The starting design is a nanobody (VHH) that rests all three of its CDR loops on a patch of helix, strand and loop in its target, a Bacillota protein with a protein kinase II-like association domain. Each effect below reflects how a structure prediction model rates the interface, so structures and outcomes are computed, not measured.

Target: MNQAQIIACEERLRKAMLSSNVEVLNELIADDLLFVNQSGQIISKEADIEVHRSGNLKITKIDILEQKIRQMEKSAVTVTRVSISGTFGTESFVGELCYTRVWEYRMGNWKVVSAHCSTVT

Starting design: EVQLVESGGGLVQPGGSLTLSCAASGFPFSFARMAWYRQAPGKKRELVAGISYDGITNYMDSVKGRFTISRDNAKNSVYLQMNSLRAEDTAVYYCAAQFVGGGGREYWGQGTLVTVSS

In silico complex, binder last:
Amino acid sequence: MNQAQIIACEERLRKAMLSSNVEVLNELIADDLLFVNQSGQIISKEADIEVHRSGNLKITKIDILEQKIRQMEKSAVTVTRVSISGTFGTESFVGELCYTRVWEYRMGNWKVVSAHCSTVT
Amino acid sequence: EVQLVESGGGLVQPGGSLTLSCAASGFPFSFARMAWYRQAPGKKRELVAGISYDGITNYMDSVKGRFTISRDNAKNSVYLQMNSLRAEDTAVYYCAAQFVGGGGREYWGQGTLVTVSS
């Protein structure tokens, strides 16, 4: 099984997060998303997209430090450790985060169906 | 700068009630998890109650049914209604916030003292 599709999906997601491209985020994220952010909150797709649409989250850098992929029949798990910076409201941040994402192949497209984000330091 | 300012602490008799308030500024309040912690002398700080950005609450067992956490996003405020107070509730109560963009760290207020005593 070639992992190139999942790597491309992760890259497309990274770029959409950097540009707050809500149209691409809407395409890549499943409507039934289960996401736990770095503060332990369970975040719906609608809330995740709204933080970008509202301009309250502006990510200025996402550099991939490490990425591991386990692909299964119609799903894949990615673990992506990143260096990230940006602003939340007027508060600047810089840090290192680790995302576990579950991708599922649905009707011709890969979608993120679950994710967990934790801080690394 | 993130600021969390608690108020409403004081001396109250056992069985009484008290409402704590926390005024928040310096971050998008409606996207943050808010919480109340407490610390009694000689004890570890413990989570009392939390409330997610969308209003889902959680409580430590010993306060369940007696305390209610709530938030008002229009006023950037979080509250702790404390009923049926007991001597064991005596502590300094701290407001805390966690949000996206803070690198996962928690921000804390200065605390407000609650004393339950005859």
């Amino acid at each position: 099984m070639n992992q190139a599709q999942i790597i491309a999906c992760e890259e497309r997601l990274r770029k959409a997060m950097l540009s707050s491209n809500v149209e691409v985020l809407n395409e890549l994220i499943a409507d039934d998303l289960l996401f736990v952010n770095q503060s332990g909150q369970i975040i719906s797709k609608e809330a995740d997209i709204e933080v970008h649409r509202s301009g309250n989250l502006k990510i200025t850098k996402i550099d991939i430090l490490e990425q591991k992929i386990r692909q299964m029949e119609k799903s894949a798990v990615t673990v992506t450790r990143v260096s990230i910076s940006g602003t939340f409201g007027t508060e600047s941040f810089v840090g290192e985060l680790c995302y576990t994402r579950v991708w599922e192949y649905r009707m011709g497209n890969w979608k993120v169906v679950s994710a967990h984000c934790s801080t690394v330091t | 700068e993130v600021q969390l300012v608690e108020s409403g602490g004081g001396l109250v008799q056992p069985g009484g009630s008290l409402t704590l308030s926390c005024a928040a500024s310096g971050f998008p309040f409606s996207f943050a998890r808010m919480a109340w912690y407490r610390q009694a002398p000689g004890k570890k700080r413990e989570l009392v109650a939390g409330i997610s950005y969308d209003g889902i609450t959680n409580y430590m067992d010993s306060v369940k049914g007696r305390f209610t956490i709530s938030r008002d996003n229009a006023k950037n405020s979080v509250y702790l209604q404390m009923n049926s107070l007991r001597a064991e509730d005596t502590a300094v109560y701290y407001c805390a916030a966690q949000f996206v963009g803070g690198g996962g760290r928690e921000y804390w207020g200065q605390g407000t003292l609650v004393t339950v005593s005859s």

Numbering is sequential along each chain and follows no antibody scheme. In CDR1, P28 lies against target N56, F88 and G89, F31 against target E50, V51, N56 and F88, and R33 against target Q41. In CDR2, Y53 contacts target Q41, I43 and A47 and makes a backbone hydrogen bond to Q41. CDR3 places Q98 on target S39 and both F99 and V100 on target F88, while framework residue V2 meets target E91. Each trial is compared with the parent, meaning the best design up to that point.

Trial 1, Y53F in CDR2, is predicted to weaken binding. The tyrosine lies along target Q41, I43 and A47, whereas the phenylalanine variant cannot be placed reliably on the target. Only a hydroxyl is removed, which suggests that a polar tip is useful on this ring, although the parent's contacts show no clear partner for it.

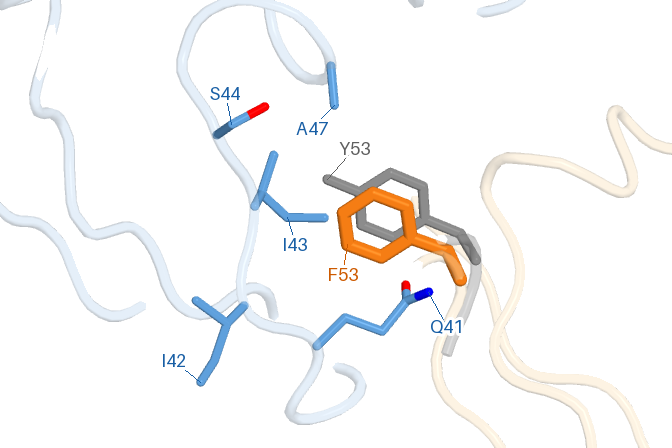
Binder Y53F beside target Q41, I43, S44 and A47, with the old side chain in gray, the new one in orange and target residues in blue. Each close-up shows one of several predicted models, with close polar atoms joined by dashes; the text follows the consensus of the predictions, so the two can differ.

Trial 2 makes G101N in CDR3, and computed binding is essentially unchanged. The glycine only grazes target Q38, F88 and F93. The asparagine hydrogen-bonds to target D48 and contacts V51 and L57, while binder V100 gains a backbone hydrogen bond to target N37 and contact with I43. The cost of taking an amide out of water may offset these additions, and the parent is retained.

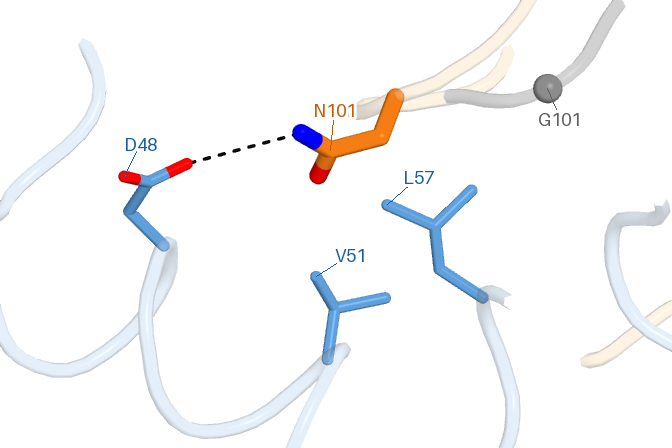
Binder G101N with target D48, V51 and L57, the old binder superimposed on the new pose.

In trial 3, the CDR1 variant F31H is expected to be a much weaker binder. The phenylalanine sits between the target's helix, at E50 and V51, and its N56 and F88. With histidine, no dependable binding mode emerges. The smaller, more polar ring is probably a poor partner for the nonpolar V51 and F88.

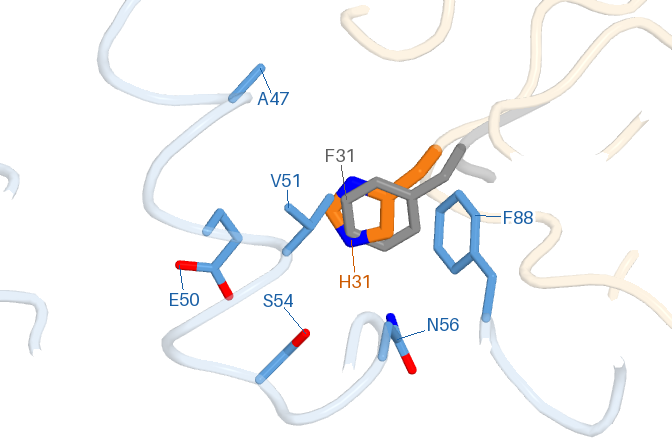
Binder F31H among target E50, V51, N56 and F88.

With P28Y, also in CDR1, the design of trial 4 is predicted to bind worse. Proline fits against target N56, F88 and G89 and restricts the backbone of its own loop. Tyrosine may be too bulky or may loosen the loop, but the variant's placement is too uncertain to tell.

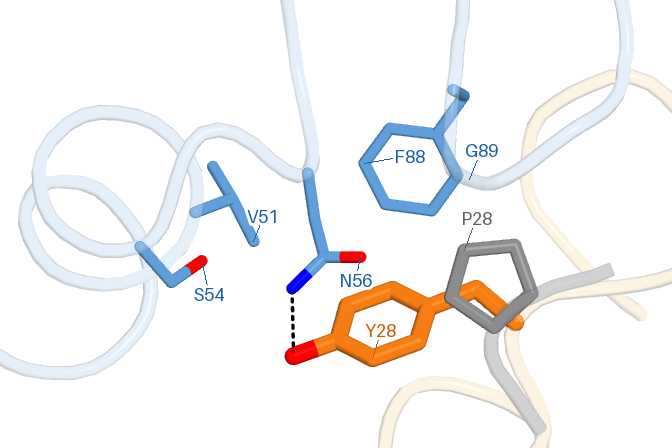
Binder P28Y near target N56, F88 and G89.

Trial 5 introduces S52L in CDR2, which is expected to reduce affinity sharply. The serine has only marginal contact with target Q41, so lost contacts do not explain the effect, and the leucine variant has no well-defined position on the target. One possibility is that the larger side chain crowds neighboring binder residues.

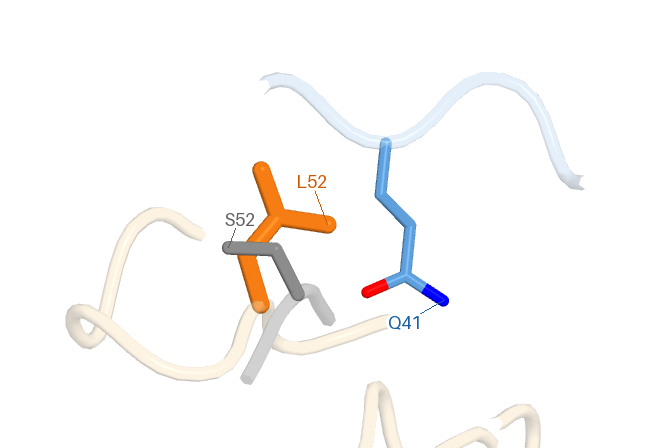
Binder S52L next to target Q41.

Trial 6 tests F31G, and computed binding goes down steeply. Glycine removes the entire side chain that meets target E50, V51, N56 and F88, and the complex is no longer modelled with confidence. As with histidine, loss of nonpolar contact is a likely cause, perhaps compounded here by a more flexible CDR1.

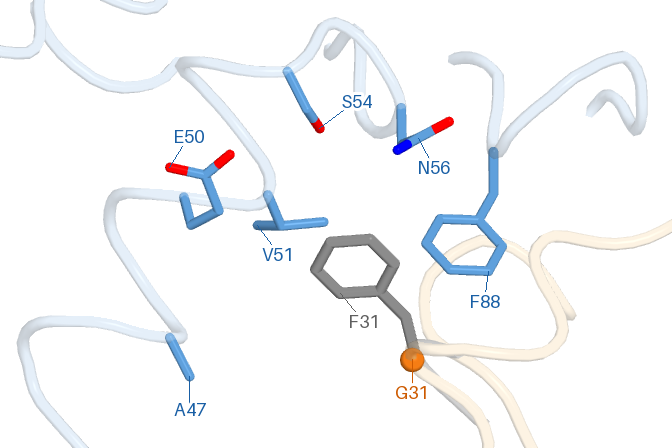
Binder F31G with target E50, V51, N56 and F88, the variant superimposed on the parent's pose.

Trial 7, V100L in CDR3, is predicted to strengthen binding. Whereas valine touches target F88, leucine reaches target I43 and V51 and makes a backbone hydrogen bond to N37. Binder F99 and G102 gain backbone hydrogen bonds to target Q41 and Q38, respectively, although binder Y53 loses its hold on Q41. The longer aliphatic side chain appears to seat CDR3 where its backbone can pair with the target's polar groups. V100L is carried forward.

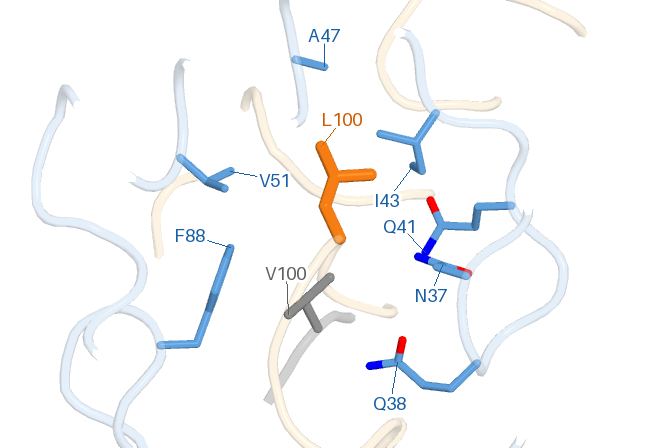
Binder V100L among target N37, Q41, I43, V51 and F88.

In trial 8, the CDR3 substitution G104Q is expected to enhance affinity. The glycine hardly engages target Q38 and S39, while glutamine extends to target T119 and hydrogen-bonds to it. Hydrogen bonds also form from binder R33 to the backbone of target S39 and from the backbone of binder G103 to target Q38, though binder L100 leaves target V51. A long, neutral polar side chain seems to suit this polar part of the site. The parent now contains V100L and G104Q.

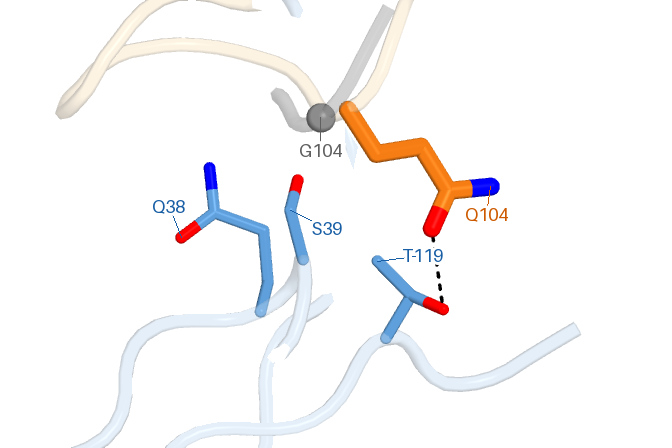
Binder G104Q with target Q38, S39 and T119.

Trial 9 changes the adjacent glycine with G103F, and the variant is predicted to bind far worse. In place of a backbone hydrogen bond to target Q38, the position now has broad contact with target I84, F93, V94, G95, L97 and T119. Binder Q98 gains a backbone hydrogen bond to target Q41, but binder Q104 loses target T119 and binder R33 loses its bond to target S39. The ring seems to displace a polar arrangement worth more than the surface it covers.

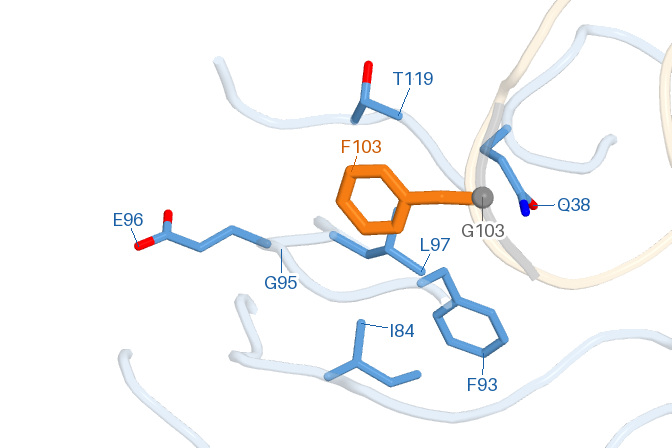
Binder G103F with target Q38, I84, F93, G95, L97 and T119.

With Q98I near the base of CDR3, computed binding goes down in trial 10. Glutamine rests on target S39, whereas isoleucine only skims S39 and Q41, and the backbone hydrogen bond from binder G103 to target Q38 disappears. A branched hydrocarbon probably matches this polar stretch less well than a flexible amide.

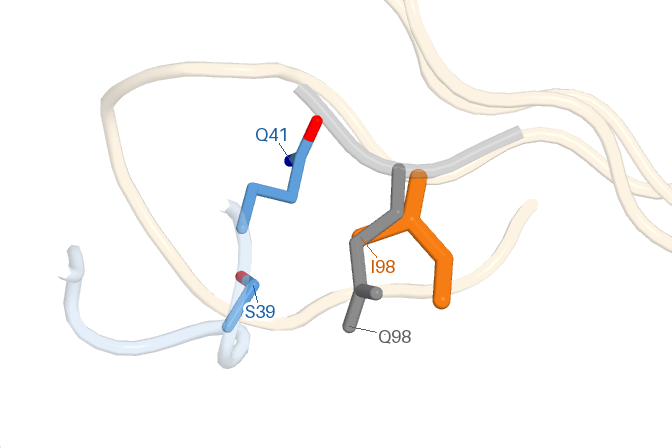
Binder Q98I beside target S39 and Q41.

In trial 11, the CDR3 variant G101Y is expected to be a much stronger binder. Where glycine makes only glancing contact with target Q38 and F88, tyrosine lies among target I43, V51, L57 and F88 and hydrogen-bonds to D48. Binder Y53 gains a hydrogen bond to target S44, and binder L100 gains contact with target Q41. The hydrogen bonds from binder R33, G103 and Q104 to target S39, Q38 and T119, respectively, are lost. Asparagine also reaches D48 in trial 2 without benefit, so the ring's filling of a hydrophobic pocket is the likelier source of the gain, although the two trials have different parents. G101Y joins V100L and G104Q in the parent.

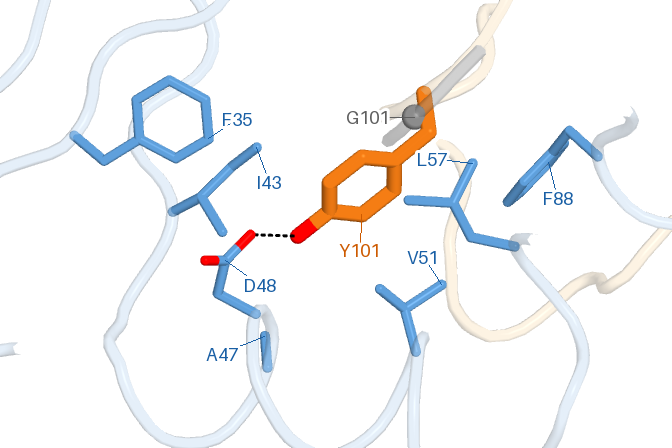
Binder G101Y among target I43, D48, V51, L57 and F88.

Trial 12, Y107Q at the end of CDR3, leaves predicted affinity about the same. The tyrosine just brushes target E91, and glutamine has no consistent target contact. Binder F31 picks up target N56, while binder G102 loses its backbone hydrogen bond to target Q38. The position appears peripheral, and the substitution is not kept.

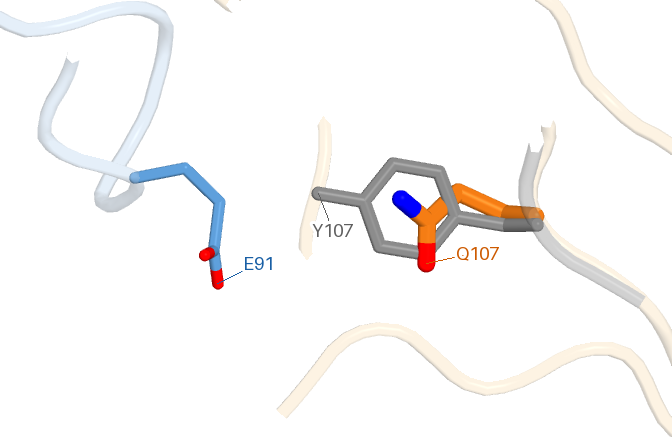
Binder Y107Q near target E91.

Trial 13 makes L100Y in CDR3, which is predicted to weaken binding greatly. The new tyrosine keeps the backbone hydrogen bond to target N37, contacts I43, V51 and F88, and hydrogen-bonds to D48, largely duplicating the partners of binder Y101. That residue loses target I43 and gains I84 and F93, and the hydrogen bonds from binder Y53 to target S44 and from binder F99 to target Q41 break. The adjacent tyrosines seem to compete for one pocket.

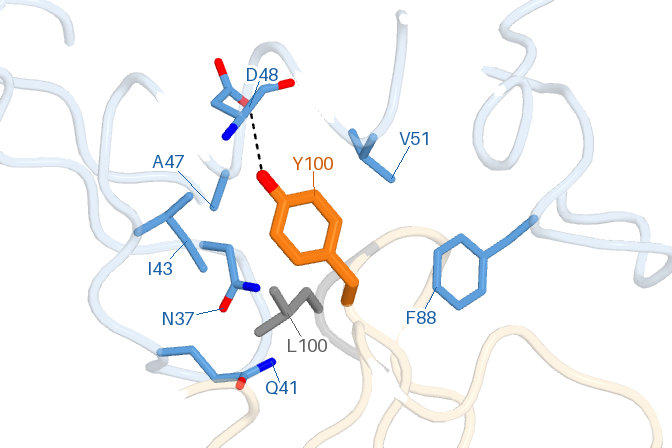
Binder L100Y with target N37, I43, D48, V51 and F88.

With the CDR3 substitution G102L in trial 14, computed binding goes down markedly. The backbone hydrogen bond to target Q38 persists, the leucine adds contact with target F93, and binder F31, Q104 and Y107 each gain a contact. These changes do not account for the decline. The loop may need a backbone conformation that glycine adopts more easily.

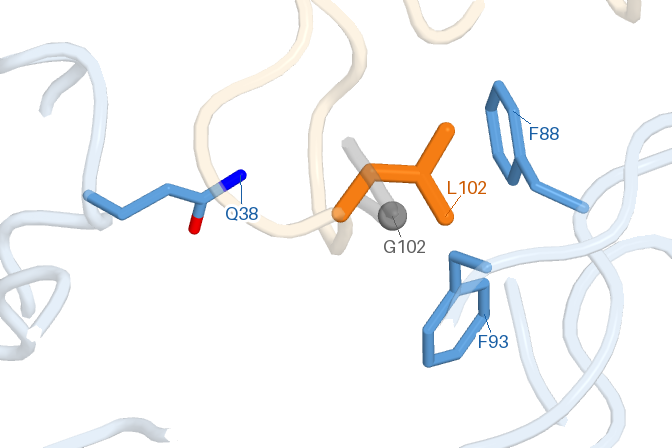
Binder G102L near target Q38, F88 and F93.

Trial 15 returns to CDR1 with F31L, giving a design predicted to bind much worse. Leucine keeps target V51 and F88 and touches N56 but no longer reaches E50. Added contacts from binder Y101 to target F35 and D48, and from binder Q104 to target T119, do not compensate. Hydrophobicity alone seems insufficient here, which points to the size and flat shape of the phenyl ring.

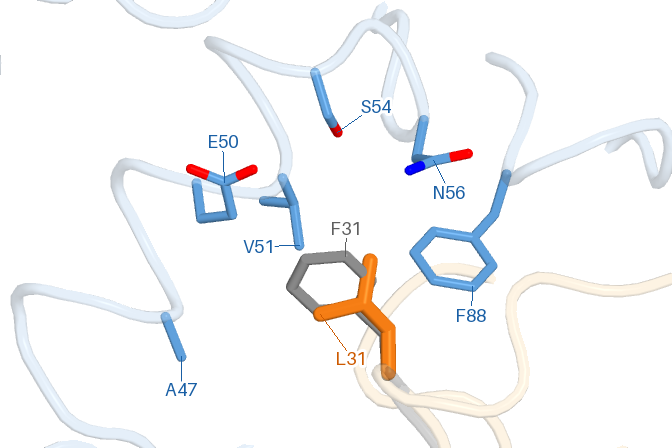
Binder F31L among target E50, V51, N56 and F88.

In trial 16, P28N is expected to reduce affinity. Of the proline's contacts with target N56, F88 and G89, asparagine retains only a faint one with N56. Binder L100 also loses target Q41, although binder F31 and Y101 gain contacts. Together with P28Y, this suggests that the compact, rigid proline fits the site better than either a bulky or a small polar replacement.

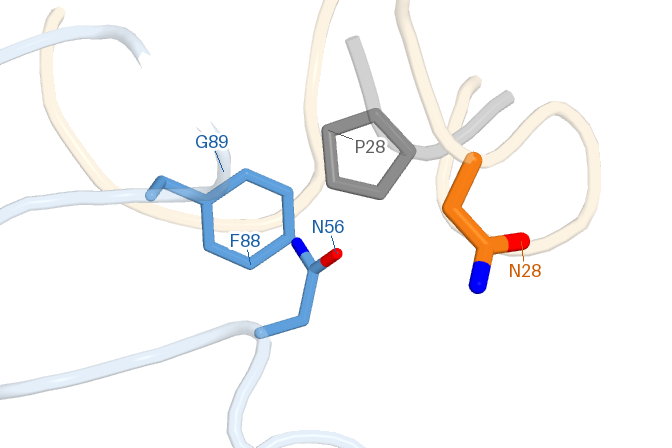
Binder P28N beside target N56, F88 and G89.

The F31N variant of trial 17 is expected to be a far weaker binder. Asparagine stays against target V51 and F88 and forms a hydrogen bond to N56, but gives up E50. Binder Q104 also gains a hydrogen bond to the backbone of target Q38. The new polar links apparently cannot replace the broad nonpolar face of phenylalanine.

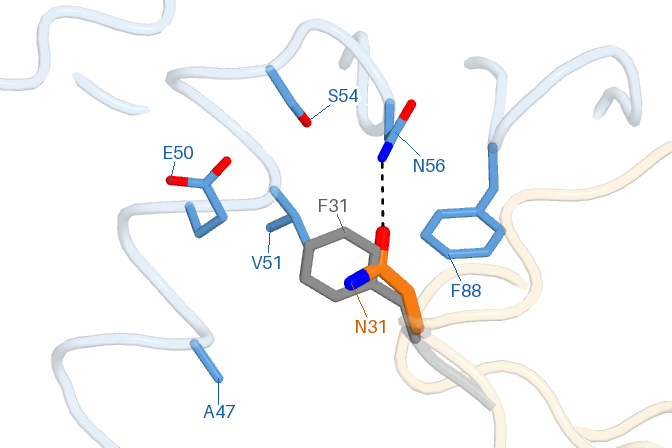
Binder F31N with target E50, V51, N56 and F88.

Trial 18, F31T, is predicted to weaken binding substantially. The short, branched threonine retains target V51 but reaches neither E50 nor F88. New backbone hydrogen bonds from binder G26 to target T90 and from binder L100 to target Q38 suggest some resettling, yet the side chain is probably too small to span the gap between the target's helix and F88.

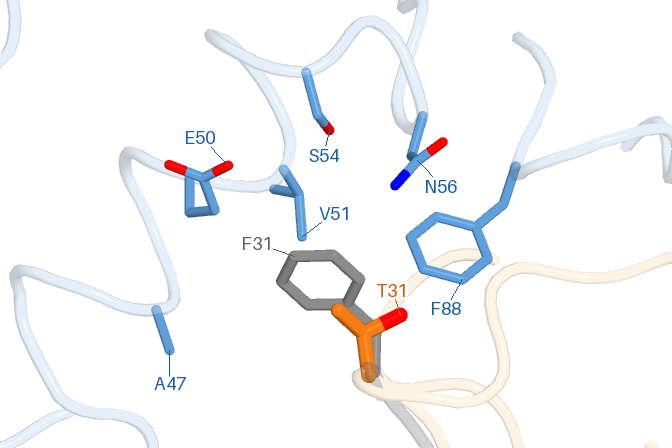
Binder F31T near target E50, V51, N56 and F88.

Trial 19 introduces F99D in CDR3, and computed binding goes down by a wide margin. Phenylalanine contacts target F88 and E91 and makes a backbone hydrogen bond to Q41. Aspartate keeps only the F88 contact, and binder Y101 loses target I43. A carboxylate is likely to be unfavorable beside both a hydrophobic ring and the acidic E91.

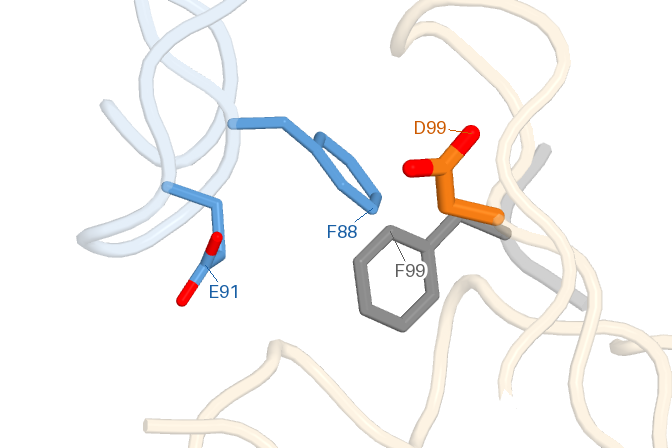
Binder F99D beside target F88 and E91.

The best design overall is that of trial 11, which carries V100L, G101Y and G104Q and is predicted to bind far better than the starting design, with a confidently modelled interface.

Final design: EVQLVESGGGLVQPGGSLTLSCAASGFPFSFARMAWYRQAPGKKRELVAGISYDGITNYMDSVKGRFTISRDNAKNSVYLQMNSLRAEDTAVYYCAAQFLYGGQREYWGQGTLVTVSS

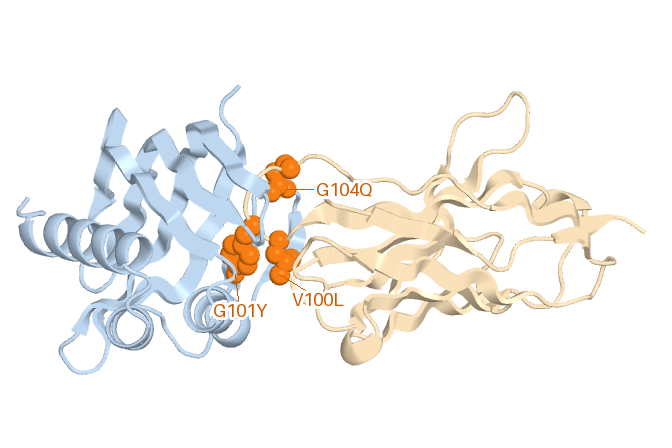
The whole final complex, with the target in pale blue, the binder in pale orange and the side chains that differ from the start as orange spheres.

For this target, the predictions favor a binder that covers the hydrophobic surface formed by target I43, V51, L57 and F88 and makes hydrogen bonds around its rim. In CDR3, that means a tyrosine at position 101 to fill the pocket and reach target D48, a leucine at 100 against target I43, and a phenylalanine at 99 against target F88. The backbone at binder positions 99, 100 and 102 then bonds to target Q41, N37 and Q38, respectively. In CDR1, phenylalanine at 31 is strongly preferred to every alternative tried, and proline is preferred at 28. Polar groups suit the rim: in the final design, binder Y53 hydrogen-bonds to target S44, binder Q98 rests on target S39, and binder Q104 lies against target Q38 and S39, hydrogen-bonding to the latter.

The predictions disfavor bulky side chains in place of binder S52, G102 or G103, a second tyrosine at 100, an acidic residue at 99, anything smaller or more polar at 31, and loss of the polar group at 53 or 98. Extra contacts alone are a poor guide, since several variants add them and are still predicted to bind worse.